How does a small helical protein hold on to a surface where oily side chains lie among charged ones and exposed loop backbone? That is the problem posed by this site on the YTH domain of Arabidopsis thaliana ECT4. The structures here are modelled, so read every effect on binding as a prediction, not a measurement.

Target: AKFFIIKSYSEDDVHKSIKYNVWASTPNGNKKLDAAYQEAQQKSSGCPVFLFFSVNASGQFIGLAEMKGPVDFNKNIEYWQQDKWTGSFPLKWHILKDVPNSLLKHITLEYNENKPVTNSRDTQEVKLEQGLKVVKIF

Starting 65-residue minibinder: MSEEERELIRLYAEFVRGGIRAELIEILLKAYESEDDPEAKRRFAEVVIALLKRYIRRHEEEQAQ

The two are predicted to dock like this:
Amino acid sequence: AKFFIIKSYSEDDVHKSIKYNVWASTPNGNKKLDAAYQEAQQKSSGCPVFLFFSVNASGQFIGLAEMKGPVDFNKNIEYWQQDKWTGSFPLKWHILKDVPNSLLKHITLEYNENKPVTNSRDTQEVKLEQGLKVVKIF
Amino acid sequence: MSEEERELIRLYAEFVRGGIRAELIEILLKAYESEDDPEAKRRFAEVVIALLKRYIRRHEEEQAQ
């Protein structure tokens, strides 16, 4: 399993993602997530790519989703007001739960300067050990 | 079989018997079954057990009103 942190600029974008089961990151974020999804698909048994969502400045995480397909770099999300991001990918929301940063900040990422997982930037990869710890808290 | 594996089997049986549905459980069980590293496999089991307990409790609360 692969895990990534997703940071959203607005709760409205997350709400629409839940309704339509689609997401779009920055161009670089989409590229990173697409590469991870392609690598995951090379595994014979399948390898899920999980996404932990947090809205910037909210002090909490709000859910766990899974990528359900590669990024389509030509498909724009017309009903999002936020950005001119090109590209989108399908996802499935598994858990919708507000999880305060105080419950997660003890999980640190050695590969990100030993920072708490809660201090991650958008599309920060979380390795298996830490990713499973986060899922368990959710 | 270990105590942890026995607990996982018991909880999954209760989950299925209760008619509770969660795709996440099935995905994580598949990852658990395919994992070769014993420590990673144990970590998957711990997560699935925790999630199963959570789903079963939520279901029981809904029935009790």
């Amino acid at each position: 399993a692969k895990f990534f942190i997703i940071k959203s600029y607005s709760e409205d974008d997350v709400h629409k993602s839940i309704k339509y089961n689609v997401w779009a990151s920055t161009p670089n974020g989409n590229k990173k997530l697409d590469a991870a999804y392609q690598e995951a698909q090379q595994k014979s048994s399948g390898c899920p790519v999980f996404l932990f969502f947090s809205v910037n400045a909210s002090g909490q995480f709000i859910g766990l989703a899974e990528m359900k397909g590669p990024v389509d770099f030509n498909k724009n999300i017309e009903y999002w007001q936020q950005d001119k991001w090109t590209g989108s990918f399908p996802l499935k929301w598994h858990i919708l739960k507000d999880v305060p940063n105080s419950l997660l900040k003890h999980i640190t990422l050695e590969y990100n300067e030993n920072k708490p997982v809660t201090n991650s930037r958008d599309t920060q990869e979380v390795k298996l050990e830490q990713g499973l710890k986060v899922v368990k808290i959710f | 079989m270990s105590e942890e594996e026995r607990e996982l089997i018991r909880l999954y049986a209760e989950f299925v018997r209760g008619g509770i549905r969660a795709e996440l459980i099935e995905i994580l069980l598949k990852a658990y079954e395919s994992e070769d590293d014993p420590e990673a496999k144990r970590r998957f089991a711990e997560v699935v057990i925790a999630l199963l307990k959570r789903y079963i409790r939520r279901h029981e609360e809904e029935q009790a009103q």

On binder helix 2, Leu24, Ile27 and Leu28 cover a patch including target Pro48, Phe50, Leu64 and Ile95, while Glu23 pairs with target Lys68 and Lys92. On binder helix 3, Arg43, Phe44, Val47 and Ala50 follow the target helix from Leu128 to Lys136, and Arg54 hydrogen-bonds to the target's backbone. All replacements are in the binder, and each round is compared with the working design, the best so far.

Q: What does E46M, on helix 3, do in round 1?

A: It is predicted to be harmless, but is not kept. Glutamate and methionine both only graze target Lys136, so little seems to be at stake.

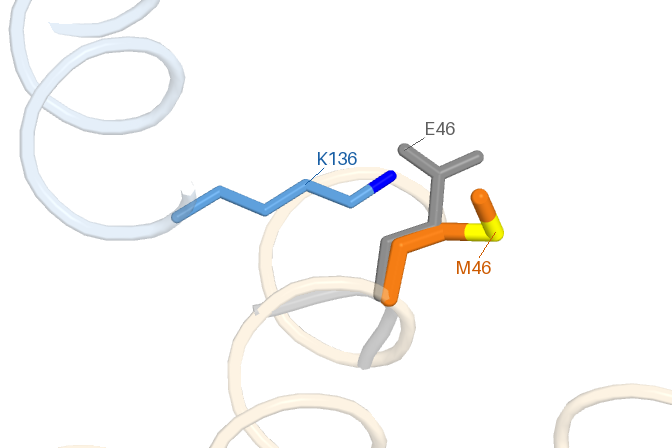
E46M beside target Lys136, with the old side chain gray, the new one orange and the target blue. Only one of the repeated predictions is pictured each time, with dashes for its possible hydrogen bonds; the discussion ignores those that don't recur across predictions.

Q: Round 2 combines R43E, F44L and R54K on helix 3. How does it fare?

A: It comes out behind in the prediction. Binder Arg43 had paired with target Glu129, Phe44 had covered target Leu128 and Leu132, and Arg54 had bonded to target backbone. The variant cannot be placed reliably, so its contacts cannot identify the culprit.

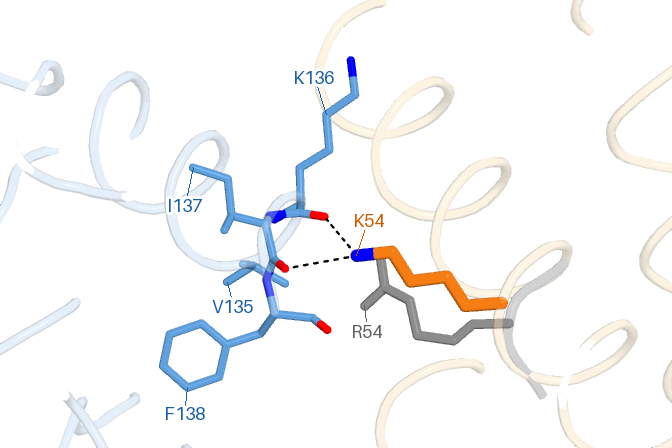
R54K with target Val135, Lys136, Ile137 and Phe138.

Q: What follows from I27D and K30Y, on helix 2, in round 3?

A: The pair is predicted to be harmful, and its binding position is uncertain. Binder Ile27 had rested on target Pro48, while Lys30 hardly reached target Ser45. Burying a charged aspartate against a nonpolar ring is a plausible cost, though the tyrosine may contribute.

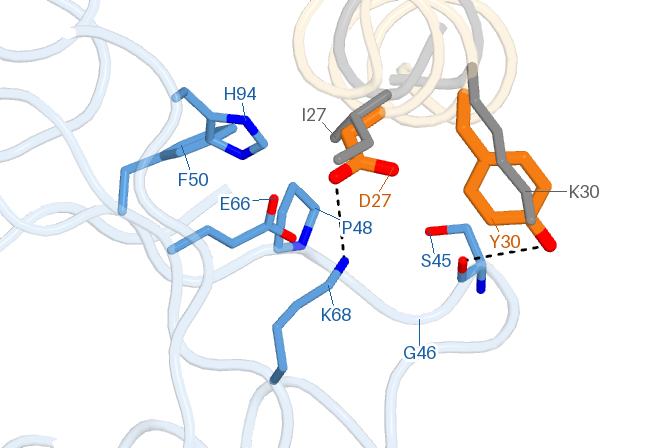
I27D and K30Y near target Ser45, Pro48 and Phe50.

Q: Does K30R with A40L change anything in round 4?

A: The prediction stays about level, and neither is kept. Binder Leu40 settles against target Leu128, which alanine scarcely reached, while Arg30 finds no lasting partner. The added contact brings no evident net gain.

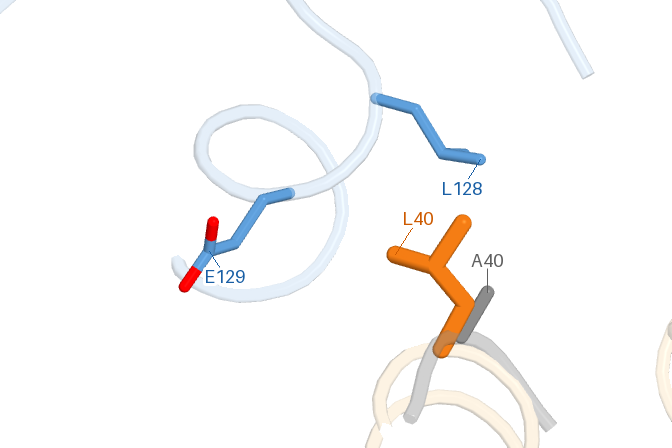
A40L beside target Leu128 and Glu129.

Q: Round 5 adds a hydroxyl to helix 3 through F44Y. What is the effect?

A: It is predicted to strengthen binding slightly, and joins the working design. The ring still lies on target Leu128 and Leu132, and tyrosine now hydrogen-bonds to the backbone of target Ala1. The gain probably comes from adding a polar bond without giving up nonpolar contact.

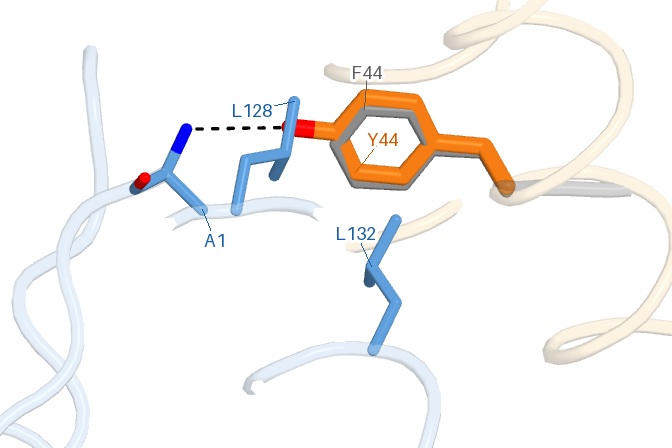
F44Y with target Ala1, Leu128 and Leu132.

Q: What happens when round 6 pairs A31Q, on helix 2, with A40L?

A: The pair comes out ahead in the prediction, and both are carried forward. Binder Ala31 had no stable contact, whereas Gln31 lies against target Pro48 and hydrogen-bonds to the backbone of target Ala1 and Gly46. Binder Leu40 meets target Leu128 and Glu129. An amide suits exposed backbone, and round 4 hints that glutamine matters more, but neither replacement is tested alone.

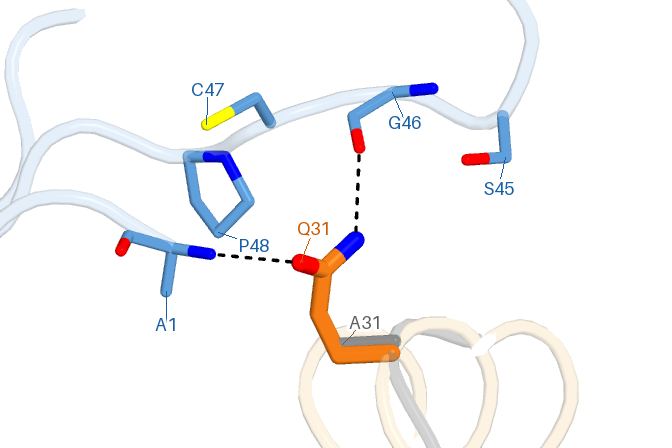
A31Q with target Ala1, Gly46 and Pro48.

Q: How do S34Q, R43N and E46D perform in round 7?

A: They are predicted to be harmless, and the working design stands. The shorter Asn43 and Asp46 give up its salt bridges to target Glu129 and Lys136, while binder Gln34 only skims the loop around target Ser45. Those bridges may be worth little, or new contacts from binder Lys30 and Ala50 may compensate.

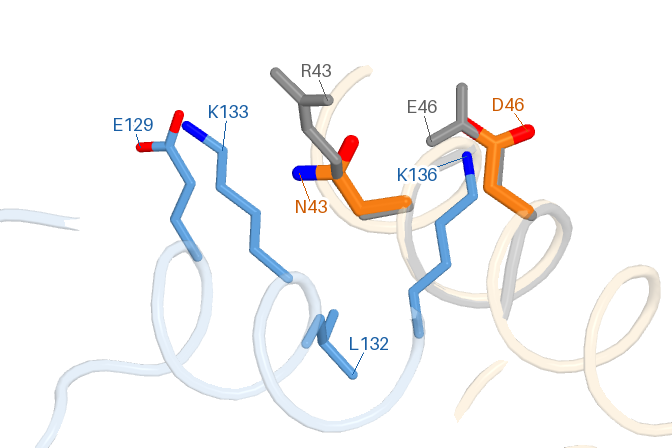
R43N and E46D near target Glu129, Lys133 and Lys136.

Q: Round 8 brings Q31H, Y44V and V47W. What results?

A: The variant falls far behind in the prediction, with no dependable placement. It replaces binder Gln31 and Tyr44, both bonded to target backbone, and puts tryptophan where Val47 fitted against target Leu132, Val135 and Lys136. Lost bonds and crowding are both possible causes.

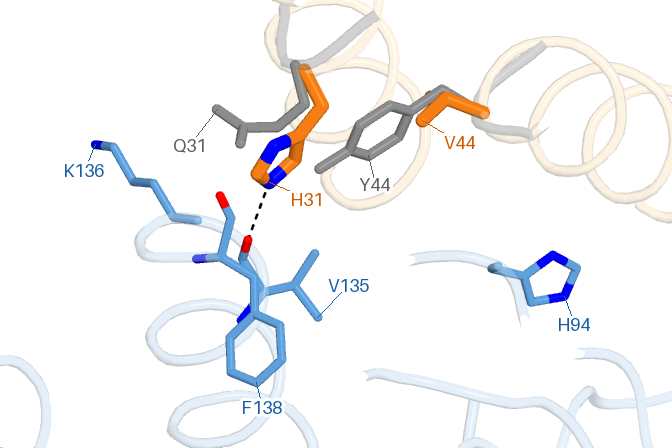
Q31H and Y44V, with the old binder laid onto the new pose, near target His94, Val135, Lys136 and Phe138.

Q: What about E23D, Q31M and E46Y in round 9?

A: Together they are predicted to weaken binding. Binder Asp23 keeps target Lys92 but loses target Lys68 and His94. Binder Met31 retains target Pro48 without glutamine's hydrogen bonds, and Tyr46 trades a salt bridge for simple contact with target Lys136. Binder Tyr44 also loses its bond to target Ala1, so several polar losses may add up.

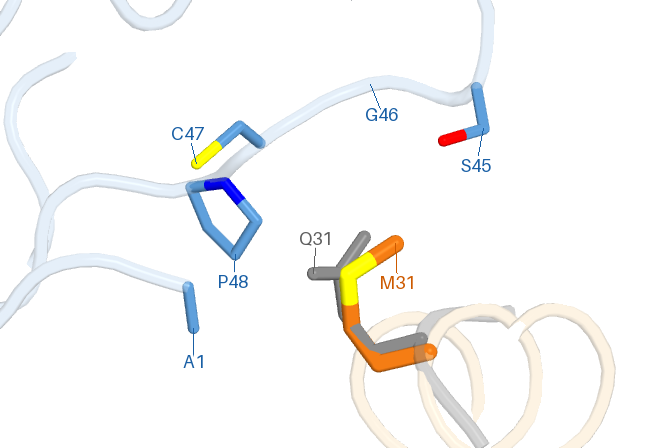
Q31M with target Ala1, Gly46 and Pro48.

Q: Round 10 makes R43E, V47A and R54K. Where does that leave the design?

A: Ahead in the prediction, so all three are adopted. Binder Glu43 pairs with target Lys133, a like charge to the former arginine, although it now sits near acidic target Glu129. Binder Ala47 keeps only target Val135. Binder Lys54 preserves the backbone bonds to target Lys136 and Phe138, adds target Ile137 and leans on Phe138, despite nearby target Lys97.

Binder Ala50 and Leu51 also gain contact, suggesting that alanine lets the helix settle closer. R43E and R54K appeared in round 2 as well, so the different result presumably reflects F44L, V47A or the replacements adopted in between.

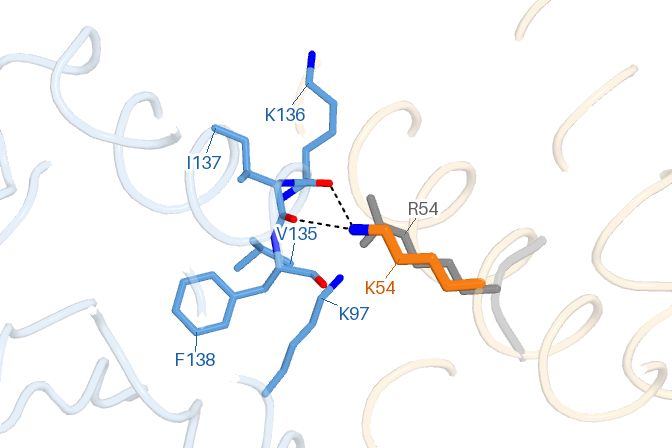
R54K among target Lys97, Lys136, Ile137 and Phe138.

Q: Does I25V, on helix 2, matter in round 11?

A: It is neutral in the prediction and is set aside. Neither side chain holds a contact with the target. Binder Glu23 loses its bridge to target Lys68 at no apparent cost.

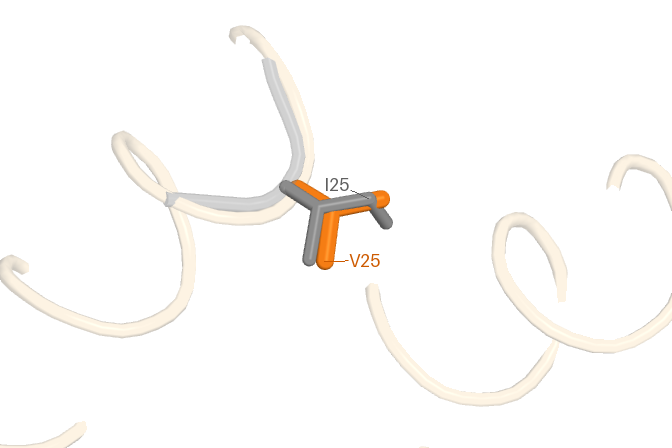
I25V, with no target residue close enough to draw.

Q: What do E43L and K54Q do in round 12?

A: They are predicted to be harmful. Binder Leu43 still touches target Glu129, Leu132 and Lys133 but cannot form a salt bridge, and Gln54 loses the bonds to target backbone. Since round 7 tolerated an uncharged residue at binder position 43, position 54 is the likelier cause.

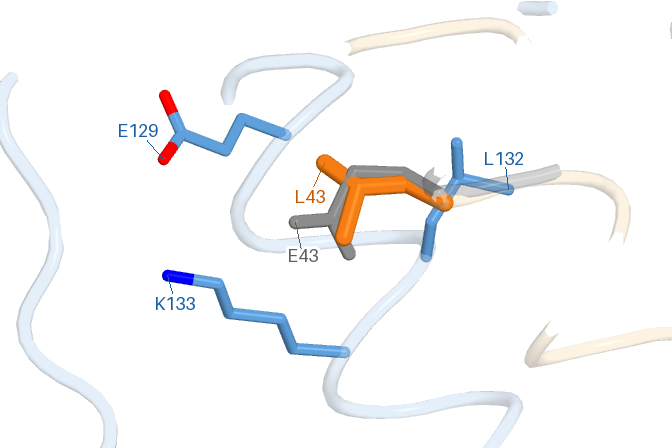
E43L with target Glu129, Leu132 and Lys133.

Q: How does K30R behave alone, in round 13?

A: Predicted binding is about unchanged, so lysine stays. It merely brushes target Ser45, and arginine makes no persistent contact.

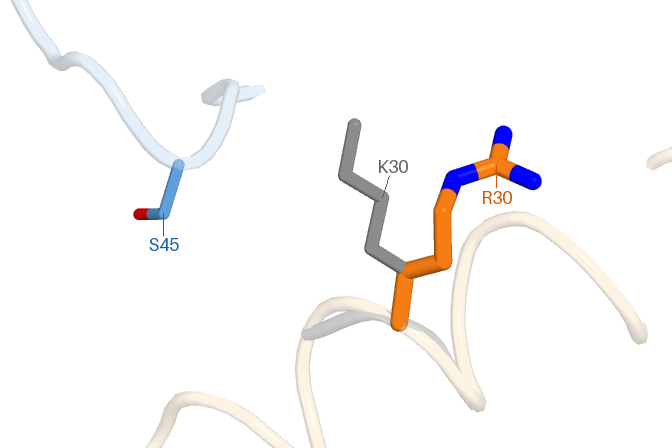
K30R near target Ser45.

Q: And E46Y alone, in round 14?

A: It is predicted to be harmless, but is not adopted. The salt bridge to target Lys136 disappears, as does that between binder Glu43 and target Lys133, so neither looks essential. This also points toward E23D or Q31M as the trouble in round 9.

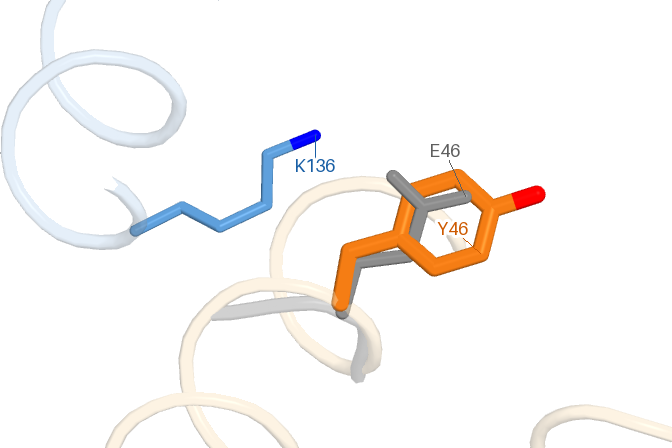
E46Y beside target Lys136.

Q: Round 15 puts an aromatic ring on helix 2 with I27F. What happens?

A: It is predicted to weaken binding greatly, and no trustworthy arrangement emerges. Isoleucine had fitted against target Pro48. Phenylalanine is also nonpolar, so its size or shape is the probable obstacle.

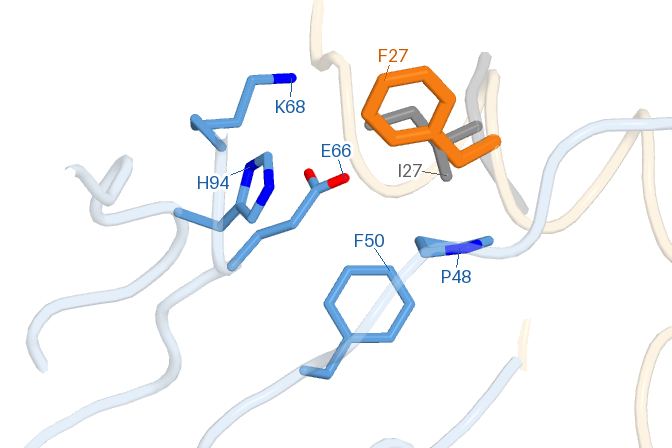
I27F near target Pro48, Phe50 and His94.

Q: Do I25V and K30R behave differently together, in round 16?

A: No, they roughly tie with the working design in the prediction, and are dropped. Neither new side chain engages the target steadily, in line with their separate rounds.

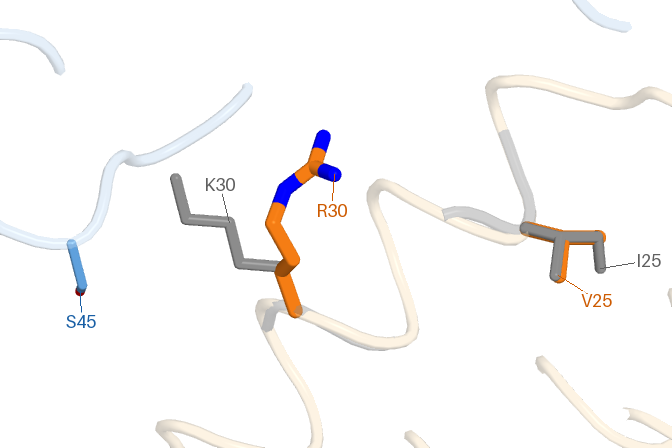
K30R and I25V, with target Ser45.

Q: Round 17 alters helix 2 with E23D, L24H and K30L. How does it compare?

A: It comes out behind in the prediction. Binder Asp23 again holds only target Lys92, and Leu30 has no regular partner. Binder His24 and Leu28 both lose target Phe50, although Ile27 picks it up. A polar ring may suit this oily patch poorly, but the shortened acid could also be responsible.

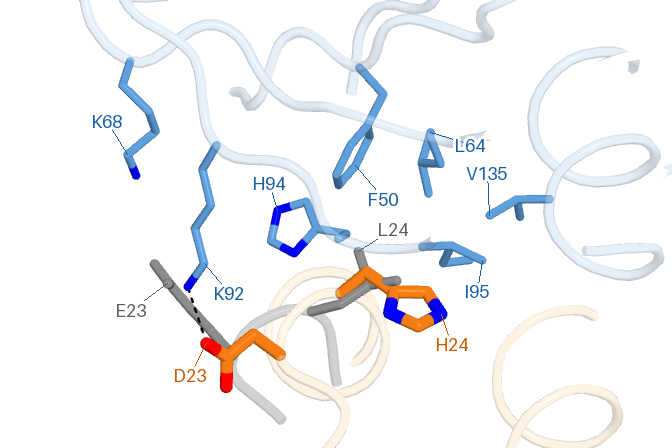
L24H and E23D among target Phe50, Leu64, Lys68, Lys92 and His94.

Q: What is the effect of Q31F, E35V and K54L in round 18?

A: The set is predicted to be very harmful. Binder Phe31 touches target Pro48, and Leu54 touches target Ile95 and Lys97, but neither side chain can hydrogen-bond. Binder position 35, in a loop, had little contact to lose. Removing backbone bonds at both ends of the site plausibly loosens the fit, since binder Ile27 and Leu28 also lose target Pro48 and Phe50.

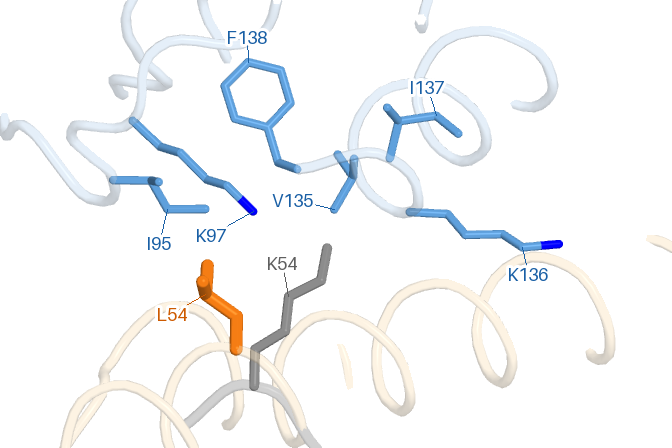
K54L with target Ile95, Lys97 and Phe138.

The best design overall comes from round 10. It carries A31Q, A40L, R43E, F44Y, V47A and R54K, and comes out far ahead of the start in the prediction, with a confidently modelled interface.

Final design: MSEEERELIRLYAEFVRGGIRAELIEILLKQYESEDDPELKREYAEAVIALLKKYIRRHEEEQAQ

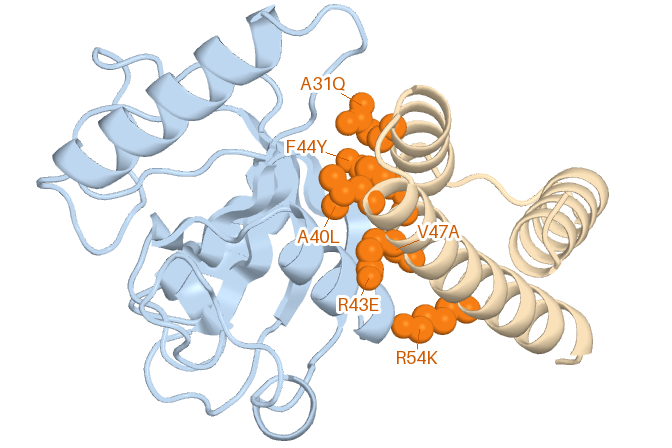
The final complex, with the target pale blue, the binder pale orange and side chains that differ from the start as orange spheres.

For this target, the predictions favor a closely fitted nonpolar centre flanked by hydrogen bonds to backbone. On binder helix 2, that means aliphatic Leu24, Ile27 and Leu28 over the patch around target Pro48 and Phe50, with Glu23 reaching the target's lysines. On helix 3, they favor Leu40 and Tyr44 by target Leu128, and a small Ala47 with Leu51 by target Val135. Binder Gln31, Tyr44 and Lys54 supply the backbone bonds, though tyrosine is the only adopted replacement tested alone. Binder Glu43 complements target Lys133, but that bridge appears dispensable, and binder positions 25, 30 and 46 tolerate the single replacements tried.

The predictions argue most directly against a bulky ring at binder position 27. Combined replacements also caution against charge there, a shorter acid at 23, a polar residue at 24, a smaller one at 44, bulk at 47, and anything at 31 or 54 that gives up the bonds to the target's backbone.